Biochemist: The target is ethanolamine utilization protein EutM from Myxococcia, and the binder is a nanobody, each numbered sequentially along its chain.
Target sequence: MAEALGMIECMSFPAILEAADVMLKLATVQFISIEKTGGGCVTVLVSGELRAVKDAIELGVQAAEKVGEVLSLHVIDNAHPALFEHMKQSTSRL
Starting nanobody, the first working design: QVQLQESGGGLVQAGGSLRLSCAASGSISSINIMGWYRQAPGKQRELVAHSYSNGATQYADSVKGRFTISRDNAKNTVYLQMNSLKPEDTAVYYCNALIQGASDIARRYWGQGTQVTVSS

Structure prediction before any mutation:
């Protein structure tokens, strides 16, 4: 029931797209958003079961590193439902 | 609090071998990427090799077949076996890793660098 939230941050939009594509094709996670976080940084957010999110992060980091540099990653276990609602609203403003 | 320490650099003749080591220390929860970059005088720093947590590896074209990256997850250590060394391999070699320390966020860390000099 509770979902994990996974994040990968890069300085390169193409690297983020590569990470997102690989994560969604090869792991059982859902796409939430891609956020421009300032200073040229871009972050992809996915959700799912904790193990699936961790697996997605491993695959996504490897994919992104073929194109650009991964700056950071983060996993939030049992993320509060309000976090997902907020991020969906942010995406709709693009 | 997380630190990377390289060792194993030095002077070697062309055709020779060296093995670099890099150990991560401090409060470490997990390590995603461990790898090596190098920078020769007047050049941009370039990727040499990455070892990913799932066992995958990545090499620069200039070192494929000559260099082998490996890691010992129990020791949080990555190795670079450099064979058939050439003068153009002369550079400062930097260890790099994407590490989750005490916080839930994993970030990149860099070592101080170790000099590798290949004489002809």
């Amino acid at each position: 029931m509770a979902e994990a939230l996974g994040m990968i941050e890069c300085m390169s939009f193409p690297a983020i797209l590569e990470a997102a594509d690989v994560m969604l094709k090869l792991a059982t996670v859902q796409f939430i958003s891609i956020e421009k976080t300032g200073g040229g940084c871009v972050t992809v957010l996915v959700s799912g079961e904790l193990r699936a999110v961790k697996d997605a992060i491993e695959l996504g980091v490897q994919a992104a590193e073929k194109v650009g540099e991964v700056l950071s990653l983060h996993v939030i276990d049992n993320a509060h439902p309000a976090l997902f609602e907020h991020m969906k609203q942010s995406t709709s403003r693009l | 609090q997380v630190q990377l320490q390289e060792s194993g650099g030095g002077l070697v003749q062309a055709g020779g071998s060296l093995r670099l080591s890099c150990a991560a220390s401090g409060s470490i929860s997990s390590i995603n990427i461990m790898g090596w970059y190098r920078q020769a005088p007047g050049k941009q720093r370039e990727l040499v090799a990455h070892s990913y947590s799932n066992g995958a590896t990545q090499y620069a074209d200039s070192v494929k077949g000559r260099f082998t990256i490996s890691r010992d997850n129990a020791k949080n250590t990555v190795y670079l076996q450099m064979n058939s060394l050439k003068p153009e391999d002369t550079a400062v070699y930097y260890c790099n890793a994407l590490i989750q320390g005490a916080s839930d966020i994993a970030r990149r860390y860099w070592g101080q660098g170790t000099q590798v000099t290949v004489s002809s």
Every structure and every verdict on binding here is computed; nothing was measured. The first mutant carries two substitutions, Ser53Thr in CDR2 and Arg108Lys in CDR3. How does it fare?

Structural biologist: It is predicted to impair binding, so the working design stays as it is. Thr53 keeps the hydrogen bond that Ser53 makes to Glu58 on a target helix. Lys108 keeps Arg108's salt bridges with Glu65 and Glu69 and its side-chain hydrogen bond to the backbone of Val70. It no longer lies against Glu69, but gains contact with Leu71, including a backbone-to-backbone hydrogen bond. Nearby, the binder's Leu98 shifts from Leu73 to Val70. These contacts don't explain the decline.

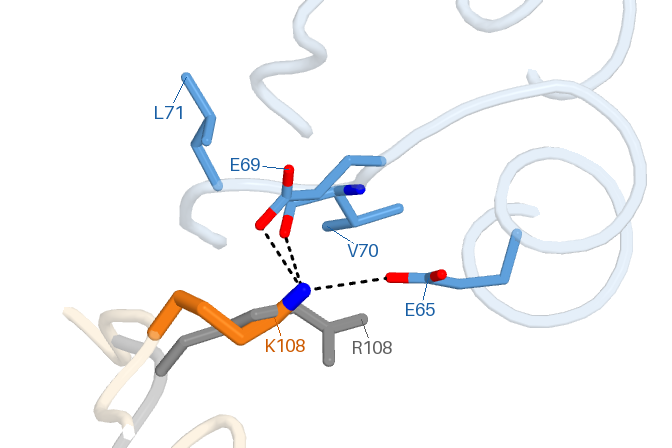
Close-up of Arg108Lys, with the old side chain in gray, the new one in orange and target residues Glu65, Glu69, Val70 and Leu71 in blue. These views use one predicted model apiece and draw its polar contacts as dashes; only those that persist from model to model count as bonds in the text.

Biochemist: Next, a single substitution in CDR2 of the working design: Tyr52Ser. What does trading a large aromatic ring for a small polar side chain do?

Structural biologist: It is predicted to destabilize the complex severely, and Tyr52 stays. Tyr52 rests on Gln62 and Glu65, two neighbors on the target helix. The mutant's pose is too uncertain to read contacts from, but serine is probably too small to cover the surface that the ring covered.

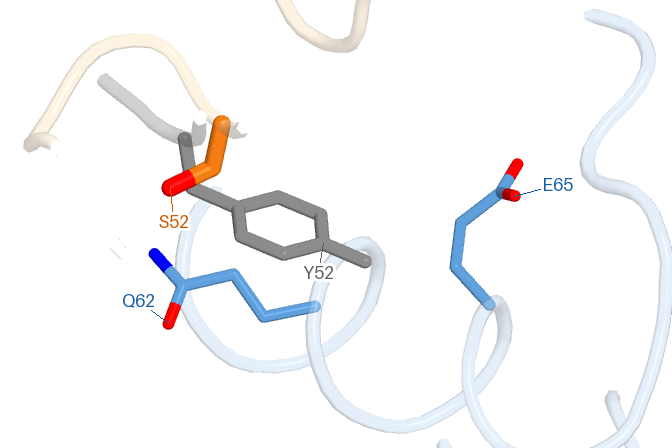
Close-up of Tyr52Ser, with target residues Gln62 and Glu65.

Biochemist: Suppose Tyr52Ser is paired with another CDR2 substitution, Gln58His?

Structural biologist: This mutant, too, is predicted to impair binding badly, and neither substitution is carried forward. Gln58 only grazes Glu65 and Lys66 in the working design, whereas Tyr52 has firmer contacts to lose. Again the modelled pose is unreliable. The loss of the ring probably matters here as well, but histidine's own share can't be separated out.

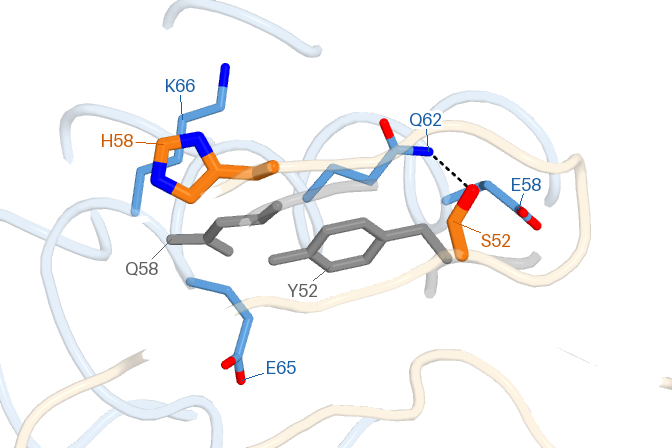
Close-up of Tyr52Ser and Gln58His, with target residues Glu58, Gln62, Glu65 and Lys66.

Biochemist: The next mutant changes four positions: Asn32Gln and Ile33Thr in CDR1, with Asn54Arg and Ala56Pro in CDR2.

Structural biologist: Binding is predicted to be impaired, and the working design is unchanged. Before the change, Asn32 touches Leu73 on a strand, Ile33 sits against Val61 and Glu65, Asn54 hydrogen-bonds to Gln62, and Ala56 has only a marginal contact with Gln62. No new contacts can be trusted. Thr33 is more polar than isoleucine and may suit Val61 less well, but the four effects can't be told apart.

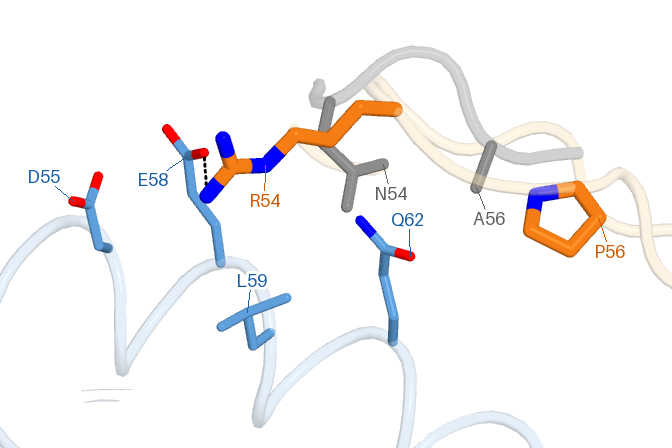
Close-up of Asn54Arg and Ala56Pro, with target residues Asp55, Glu58, Leu59 and Gln62.

Biochemist: Another four-part mutant spans all three loops: Asn32Thr in CDR1, His50Arg in CDR2, and Leu98Val and Ala106Leu in CDR3.

Structural biologist: The complex is predicted to be strongly destabilized, so none of the four is kept. In the working design Asn32, Leu98 and Ala106 all meet Leu73, and Ala106 also pairs with it backbone to backbone. His50 lies against Glu65. The mutant has no dependable pose. One possibility is that the bulkier Leu106 crowds the strand, but the group result doesn't single it out.

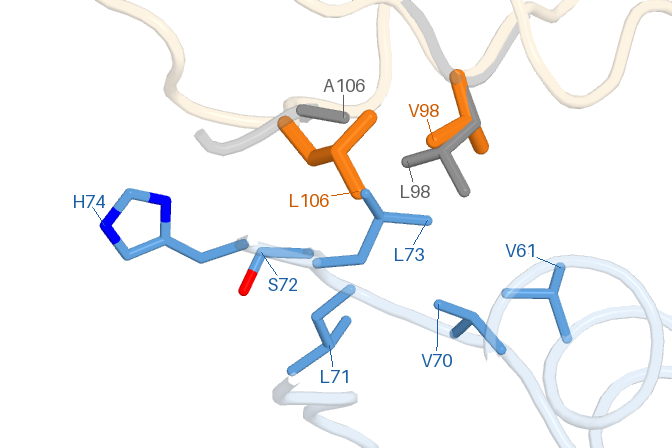
Close-up of Ala106Leu and Leu98Val, the mutant laid onto the earlier design's pose, with target residues Val61, Val70, Leu71, Ser72, Leu73 and His74.

Biochemist: Now position 32 by itself: Asn32Tyr, a small polar side chain replaced by a large aromatic one.

Structural biologist: This one is predicted to improve binding, and Tyr32 enters the working design. Asn32 touches only Leu73; Tyr32 reaches both Leu73 and Glu58, bridging strand and helix. Leu98 also gains contact with Val70, while Ser53 loses its hydrogen bond to Glu58. The larger aromatic surface probably outweighs that loss.

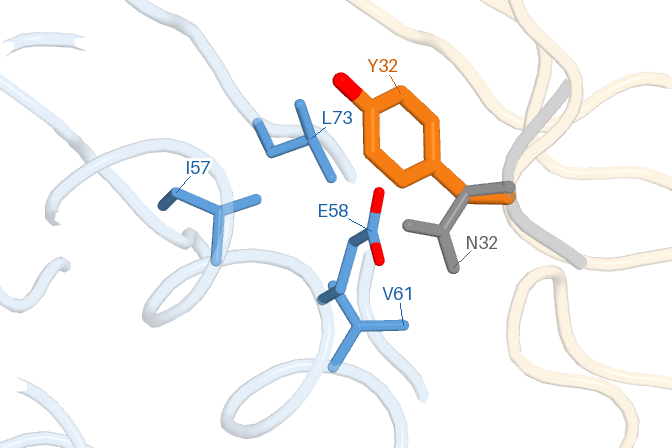
Close-up of Asn32Tyr, with target residues Ile57, Glu58, Val61 and Leu73.

Biochemist: With Tyr32 in place, the next mutant combines Ile33Leu in CDR1, Tyr52Asn in CDR2, and Asp104Glu and Ala106Gly in CDR3.

Structural biologist: It is predicted to destabilize the complex, and all four substitutions are dropped. Leu33 still meets Glu65 but not Val61. Asn52 hydrogen-bonds to Gln62 and rests on it, yet loses Glu65. Glu104 grazes only His74, where Asp104 also brushed Leu73 and Val75. Gly106 keeps the backbone pairing with Leu73 but not the side-chain contact. Tyr32 gains Ile57. The lost aromatic ring at 52 is a plausible contributor, though not an isolated one.

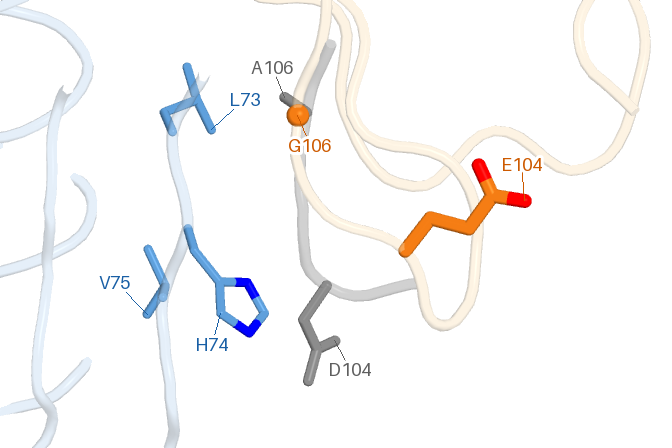
Close-up of Ala106Gly and Asp104Glu, with target residues Leu73, His74 and Val75.

Biochemist: What about a pair far apart in sequence, Ser30Lys in CDR1 and Asp104Pro in CDR3?

Structural biologist: The pair is predicted to stabilize the complex, so both join the working design. Ser30 has no steady contact with the target, while Lys30 forms a salt bridge with Glu58. Pro104 makes marginal contact with Leu73 and His74, much as Asp104 did, but no longer reaches Val75. Ser53 recovers its hydrogen bond to Glu58. The new opposite-charge pairing is a likely source of the gain, although proline's part is untested alone.

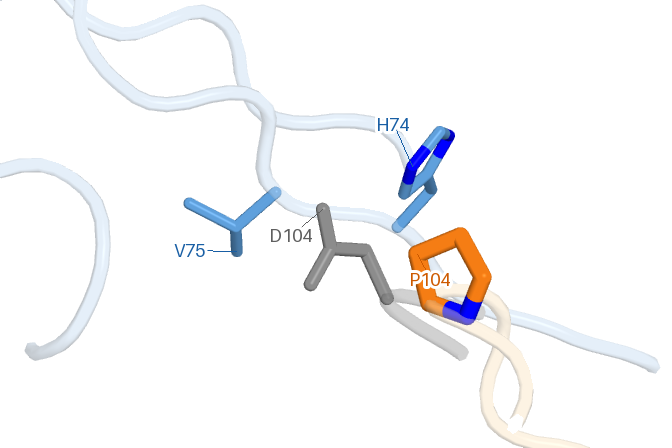
Close-up of Asp104Pro, with target residues His74 and Val75.

Biochemist: Two CDR2 substitutions follow, both toward less polar side chains: Tyr52Phe and Gln58Leu.

Structural biologist: Predicted binding is essentially unchanged, and the pair isn't carried forward. Phe52 keeps Tyr52's contacts with Gln62 and Glu65, and Leu58 settles against Lys66. Elsewhere, the binder's Tyr37 gains a hydrogen bond to Glu69 and His50 one to Glu65, but Arg108 loses its salt bridge and packing with Glu69. These gains and losses may roughly cancel.

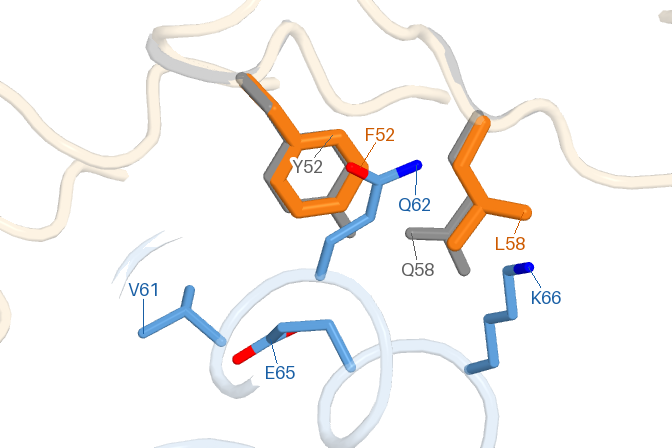
Close-up of Tyr52Phe and Gln58Leu, with target residues Val61, Gln62, Glu65 and Lys66.

Biochemist: The next mutant replaces Tyr32 and a CDR3 leucine: Tyr32Ile and Leu98Lys.

Structural biologist: Binding is predicted to be heavily impaired; Tyr32 and Leu98 remain. Tyr32 spans Glu58 and Leu73, while Leu98 now sits against Val61 and Val70. The mutant's placement is too uncertain to say what replaces those contacts. A charged lysine probably suits the nonpolar surroundings of position 98 poorly, but the loss of the tyrosine ring could contribute too.

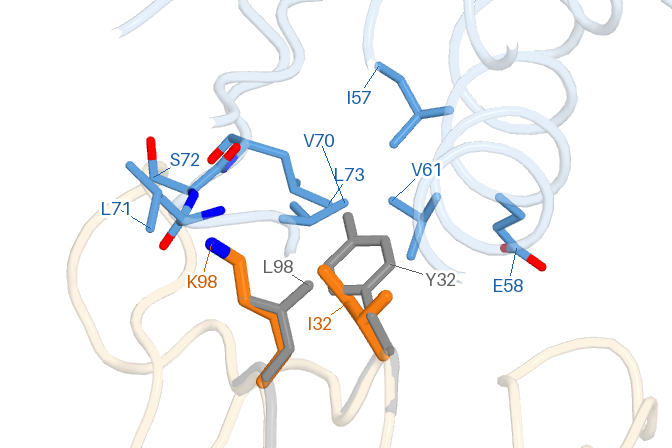
Close-up of Leu98Lys and Tyr32Ile, the mutant laid onto the earlier design's pose, with target residues Ile57, Glu58, Val61, Val70, Leu71, Ser72 and Leu73.

Biochemist: Consider two neighboring arginines in CDR3, changed together: Arg107Pro and Arg108Lys.

Structural biologist: The complex is predicted to be greatly destabilized, and both arginines stay. Yet Pro107 has the same slight contact with Leu71 and Ser72 as Arg107. Lys108 retains Arg108's contacts with Glu65, Glu69 and Val70, and adds a backbone-to-backbone hydrogen bond with Leu71. Leu98 even gains Ser72 and Leu73. The contacts offer no explanation for so large a drop.

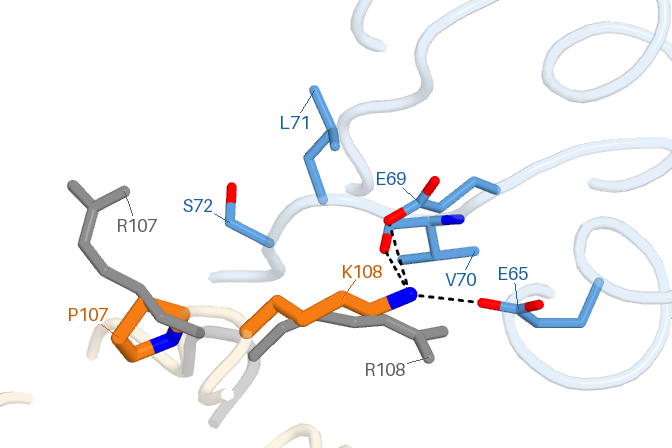
Close-up of Arg108Lys and Arg107Pro, with target residues Glu65, Glu69, Val70, Leu71 and Ser72.

Biochemist: A broader mutant joins Tyr52Phe in CDR2 to Leu98Tyr, Ala106Ile and Arg108Tyr in CDR3.

Structural biologist: It is predicted to impair binding drastically, leaving the working design as it was. At stake are Tyr52's contacts with the helix, Leu98's with Val61 and Val70, Ala106's pairing with Leu73, and Arg108's salt bridges with Glu65 and Glu69. The new pose can't be trusted. Tyr108 carries no positive charge to replace those salt bridges, a probable cost among several possible ones.

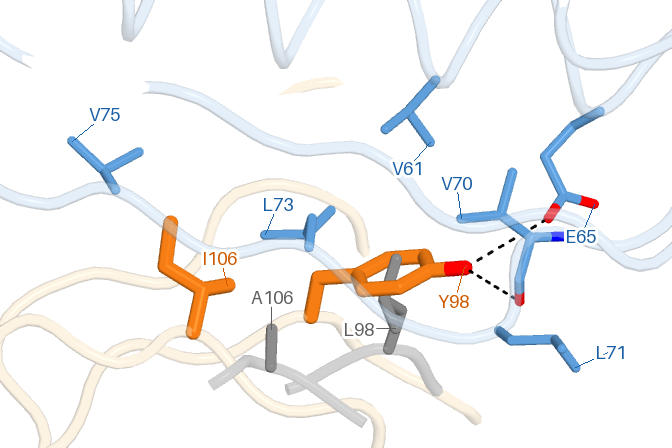
Close-up of Leu98Tyr and Ala106Ile, with target residues Val61, Glu65, Val70, Leu71, Leu73 and Val75.

Biochemist: Three CDR2 substitutions, His50Asn, Tyr52Arg and Ser53Gly, now come with Arg108Lys in CDR3.

Structural biologist: This mutant is predicted to destabilize the complex strongly, and nothing is carried over. Asn50 grazes Glu65, as His50 does. Arg52 has only slight contact with Gln62 and Lys66, and Gly53 loses the hydrogen bond to Glu58. Lys108 keeps both salt bridges and gains Leu71, but gives up its hydrogen bond to the backbone of Val70. Placing Arg52 near the like-charged Lys66 may be unfavorable, though the effects are mixed together.

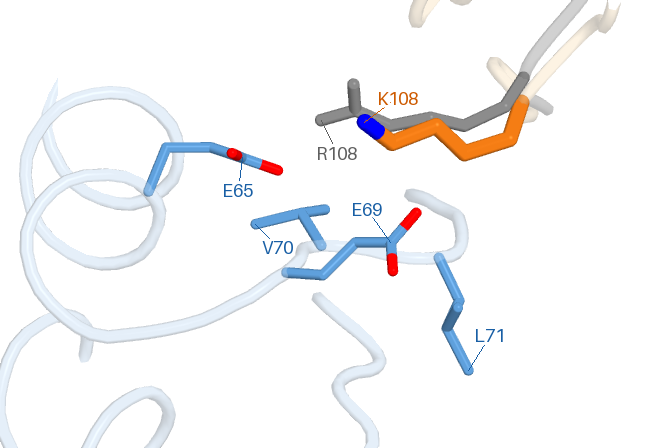
Close-up of Arg108Lys, with target residues Glu65, Glu69, Val70 and Leu71.

Biochemist: The following mutant has Ile33Leu in CDR1, His50Lys and Tyr52Phe in CDR2, and Ile105Val in CDR3.

Structural biologist: Here the complex is predicted to be stabilized, and all four substitutions enter the working design. Lys50 replaces a marginal contact with a salt bridge to Glu65 and a side-chain hydrogen bond to its backbone. Phe52 touches Val61 as well as Gln62 and Glu65. Leu33 keeps Glu65 but loses Val61, and Val105 still rests on His74. Tyr37 and Gln58 gain contacts with Glu69 and Lys66, while Arg108 loses Glu69. Lys50's charge probably helps, but the group doesn't prove it.

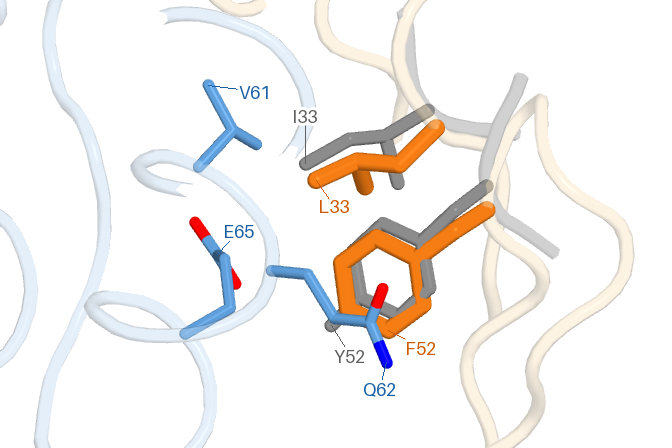
Close-up of Tyr52Phe and Ile33Leu, with target residues Val61, Gln62 and Glu65.

Biochemist: From that design, the next mutant makes Phe52Tyr and Ser53Pro in CDR2, plus Arg107Thr and Arg108Leu in CDR3.

Structural biologist: Binding is predicted to suffer a large loss, so all four are rejected. Tyr52 keeps Gln62 and Glu65 but not Val61. Pro53 lacks the hydrogen bond to Glu58, and Thr107 matches Arg107's slight contacts. Leu108 gains Leu71 but loses the salt bridge with Glu65 and the hydrogen bond to Val70's backbone. Tyr37 and Gln58 also lose their recent contacts. Removing the positive charge at 108 is a likely cost, not an isolated one.

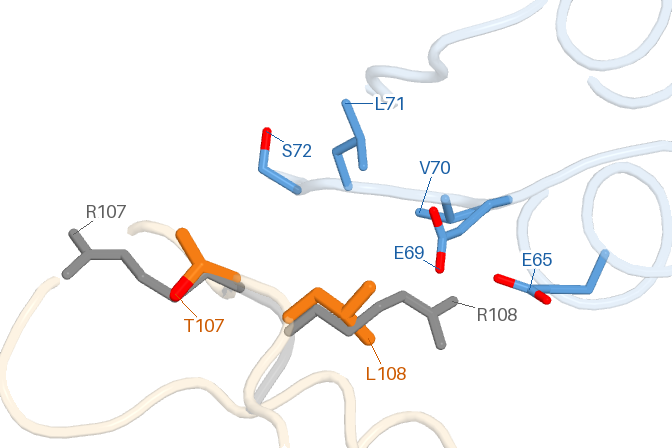
Close-up of Arg108Leu and Arg107Thr, with target residues Glu65, Glu69, Val70, Leu71 and Ser72.

Biochemist: And Gln58Leu alone, in CDR2?

Structural biologist: It is predicted to leave binding about the same, and Gln58 is retained. Leu58 only skims Glu65 and Lys66, where Gln58 rests on Lys66, while Lys50 gains a side-chain hydrogen bond to the backbone of Gly68. Position 58 may simply lie where little depends on its side chain.

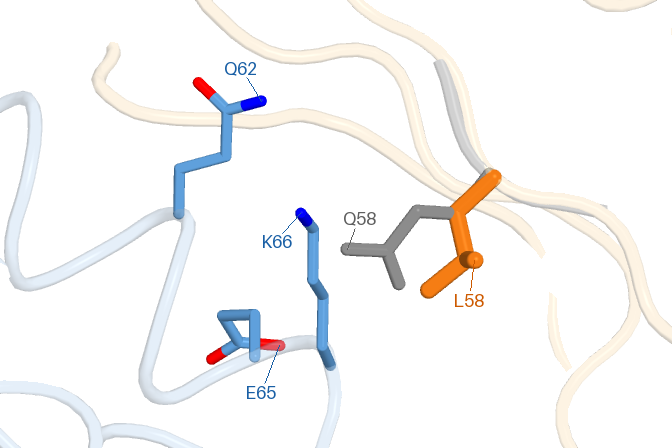
Close-up of Gln58Leu, with target residues Gln62, Glu65 and Lys66.

Biochemist: Then a single CDR3 substitution, Leu98Phe, which puts an aromatic ring in leucine's place.

Structural biologist: It is predicted to impair binding, and Leu98 stays. Phe98 keeps Val61 and Val70 and adds Leu71, Ser72 and Leu73, so the contact list grows while the prediction worsens. The larger ring may fit less comfortably, but the contacts themselves don't show why.

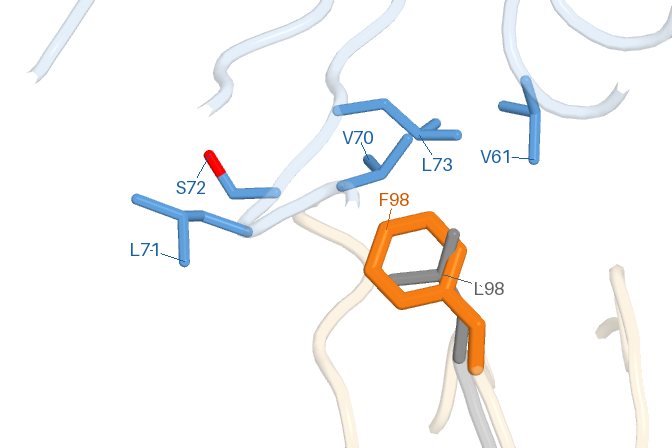
Close-up of Leu98Phe, with target residues Val61, Val70, Leu71, Ser72 and Leu73.

Biochemist: Which design stands at the end, and what does this target want from a binder?

Structural biologist: The best is the working design with Ser30Lys, Asn32Tyr, Ile33Leu, His50Lys, Tyr52Phe, Asp104Pro and Ile105Val. It is predicted to bind far better than the starting nanobody.
Final sequence: QVQLQESGGGLVQAGGSLRLSCAASGSISKIYLMGWYRQAPGKQRELVAKSFSNGATQYADSVKGRFTISRDNAKNTVYLQMNSLKPEDTAVYYCNALIQGASPVARRYWGQGTQVTVSS

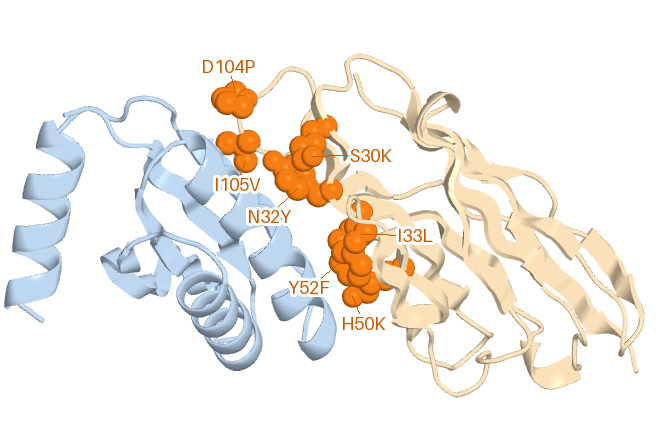
The whole final complex, with the target in pale blue, the binder in pale orange and the side chains that differ from the start as orange spheres.

Structural biologist: The predictions favor positive charge facing the target's acidic residues: Lys30 toward Glu58, and Lys50 and Arg108 toward Glu65. Both lysines arrived with other substitutions, so their separate worth is unproven. At 108, lysine, tyrosine and leucine appear only in weaker mutants, always in company, so arginine is the cautious choice.

Aromatic side chains suit positions 32 and 52. Tyr32 has the clearest support, having improved the prediction alone. At 52, tyrosine and phenylalanine both serve, while serine alone is very costly. Position 98 favors leucine; phenylalanine alone is worse, and a charge there looks risky.

Small Ala106, paired with Leu73, is best left alone, as are Ser53 and Asn54, which hydrogen-bond to the helix, though their replacements were tested only in groups. Position 58 is tolerant of leucine. Above all, avoid stripping the ring from 52, and don't assume that more contacts mean stronger predicted binding.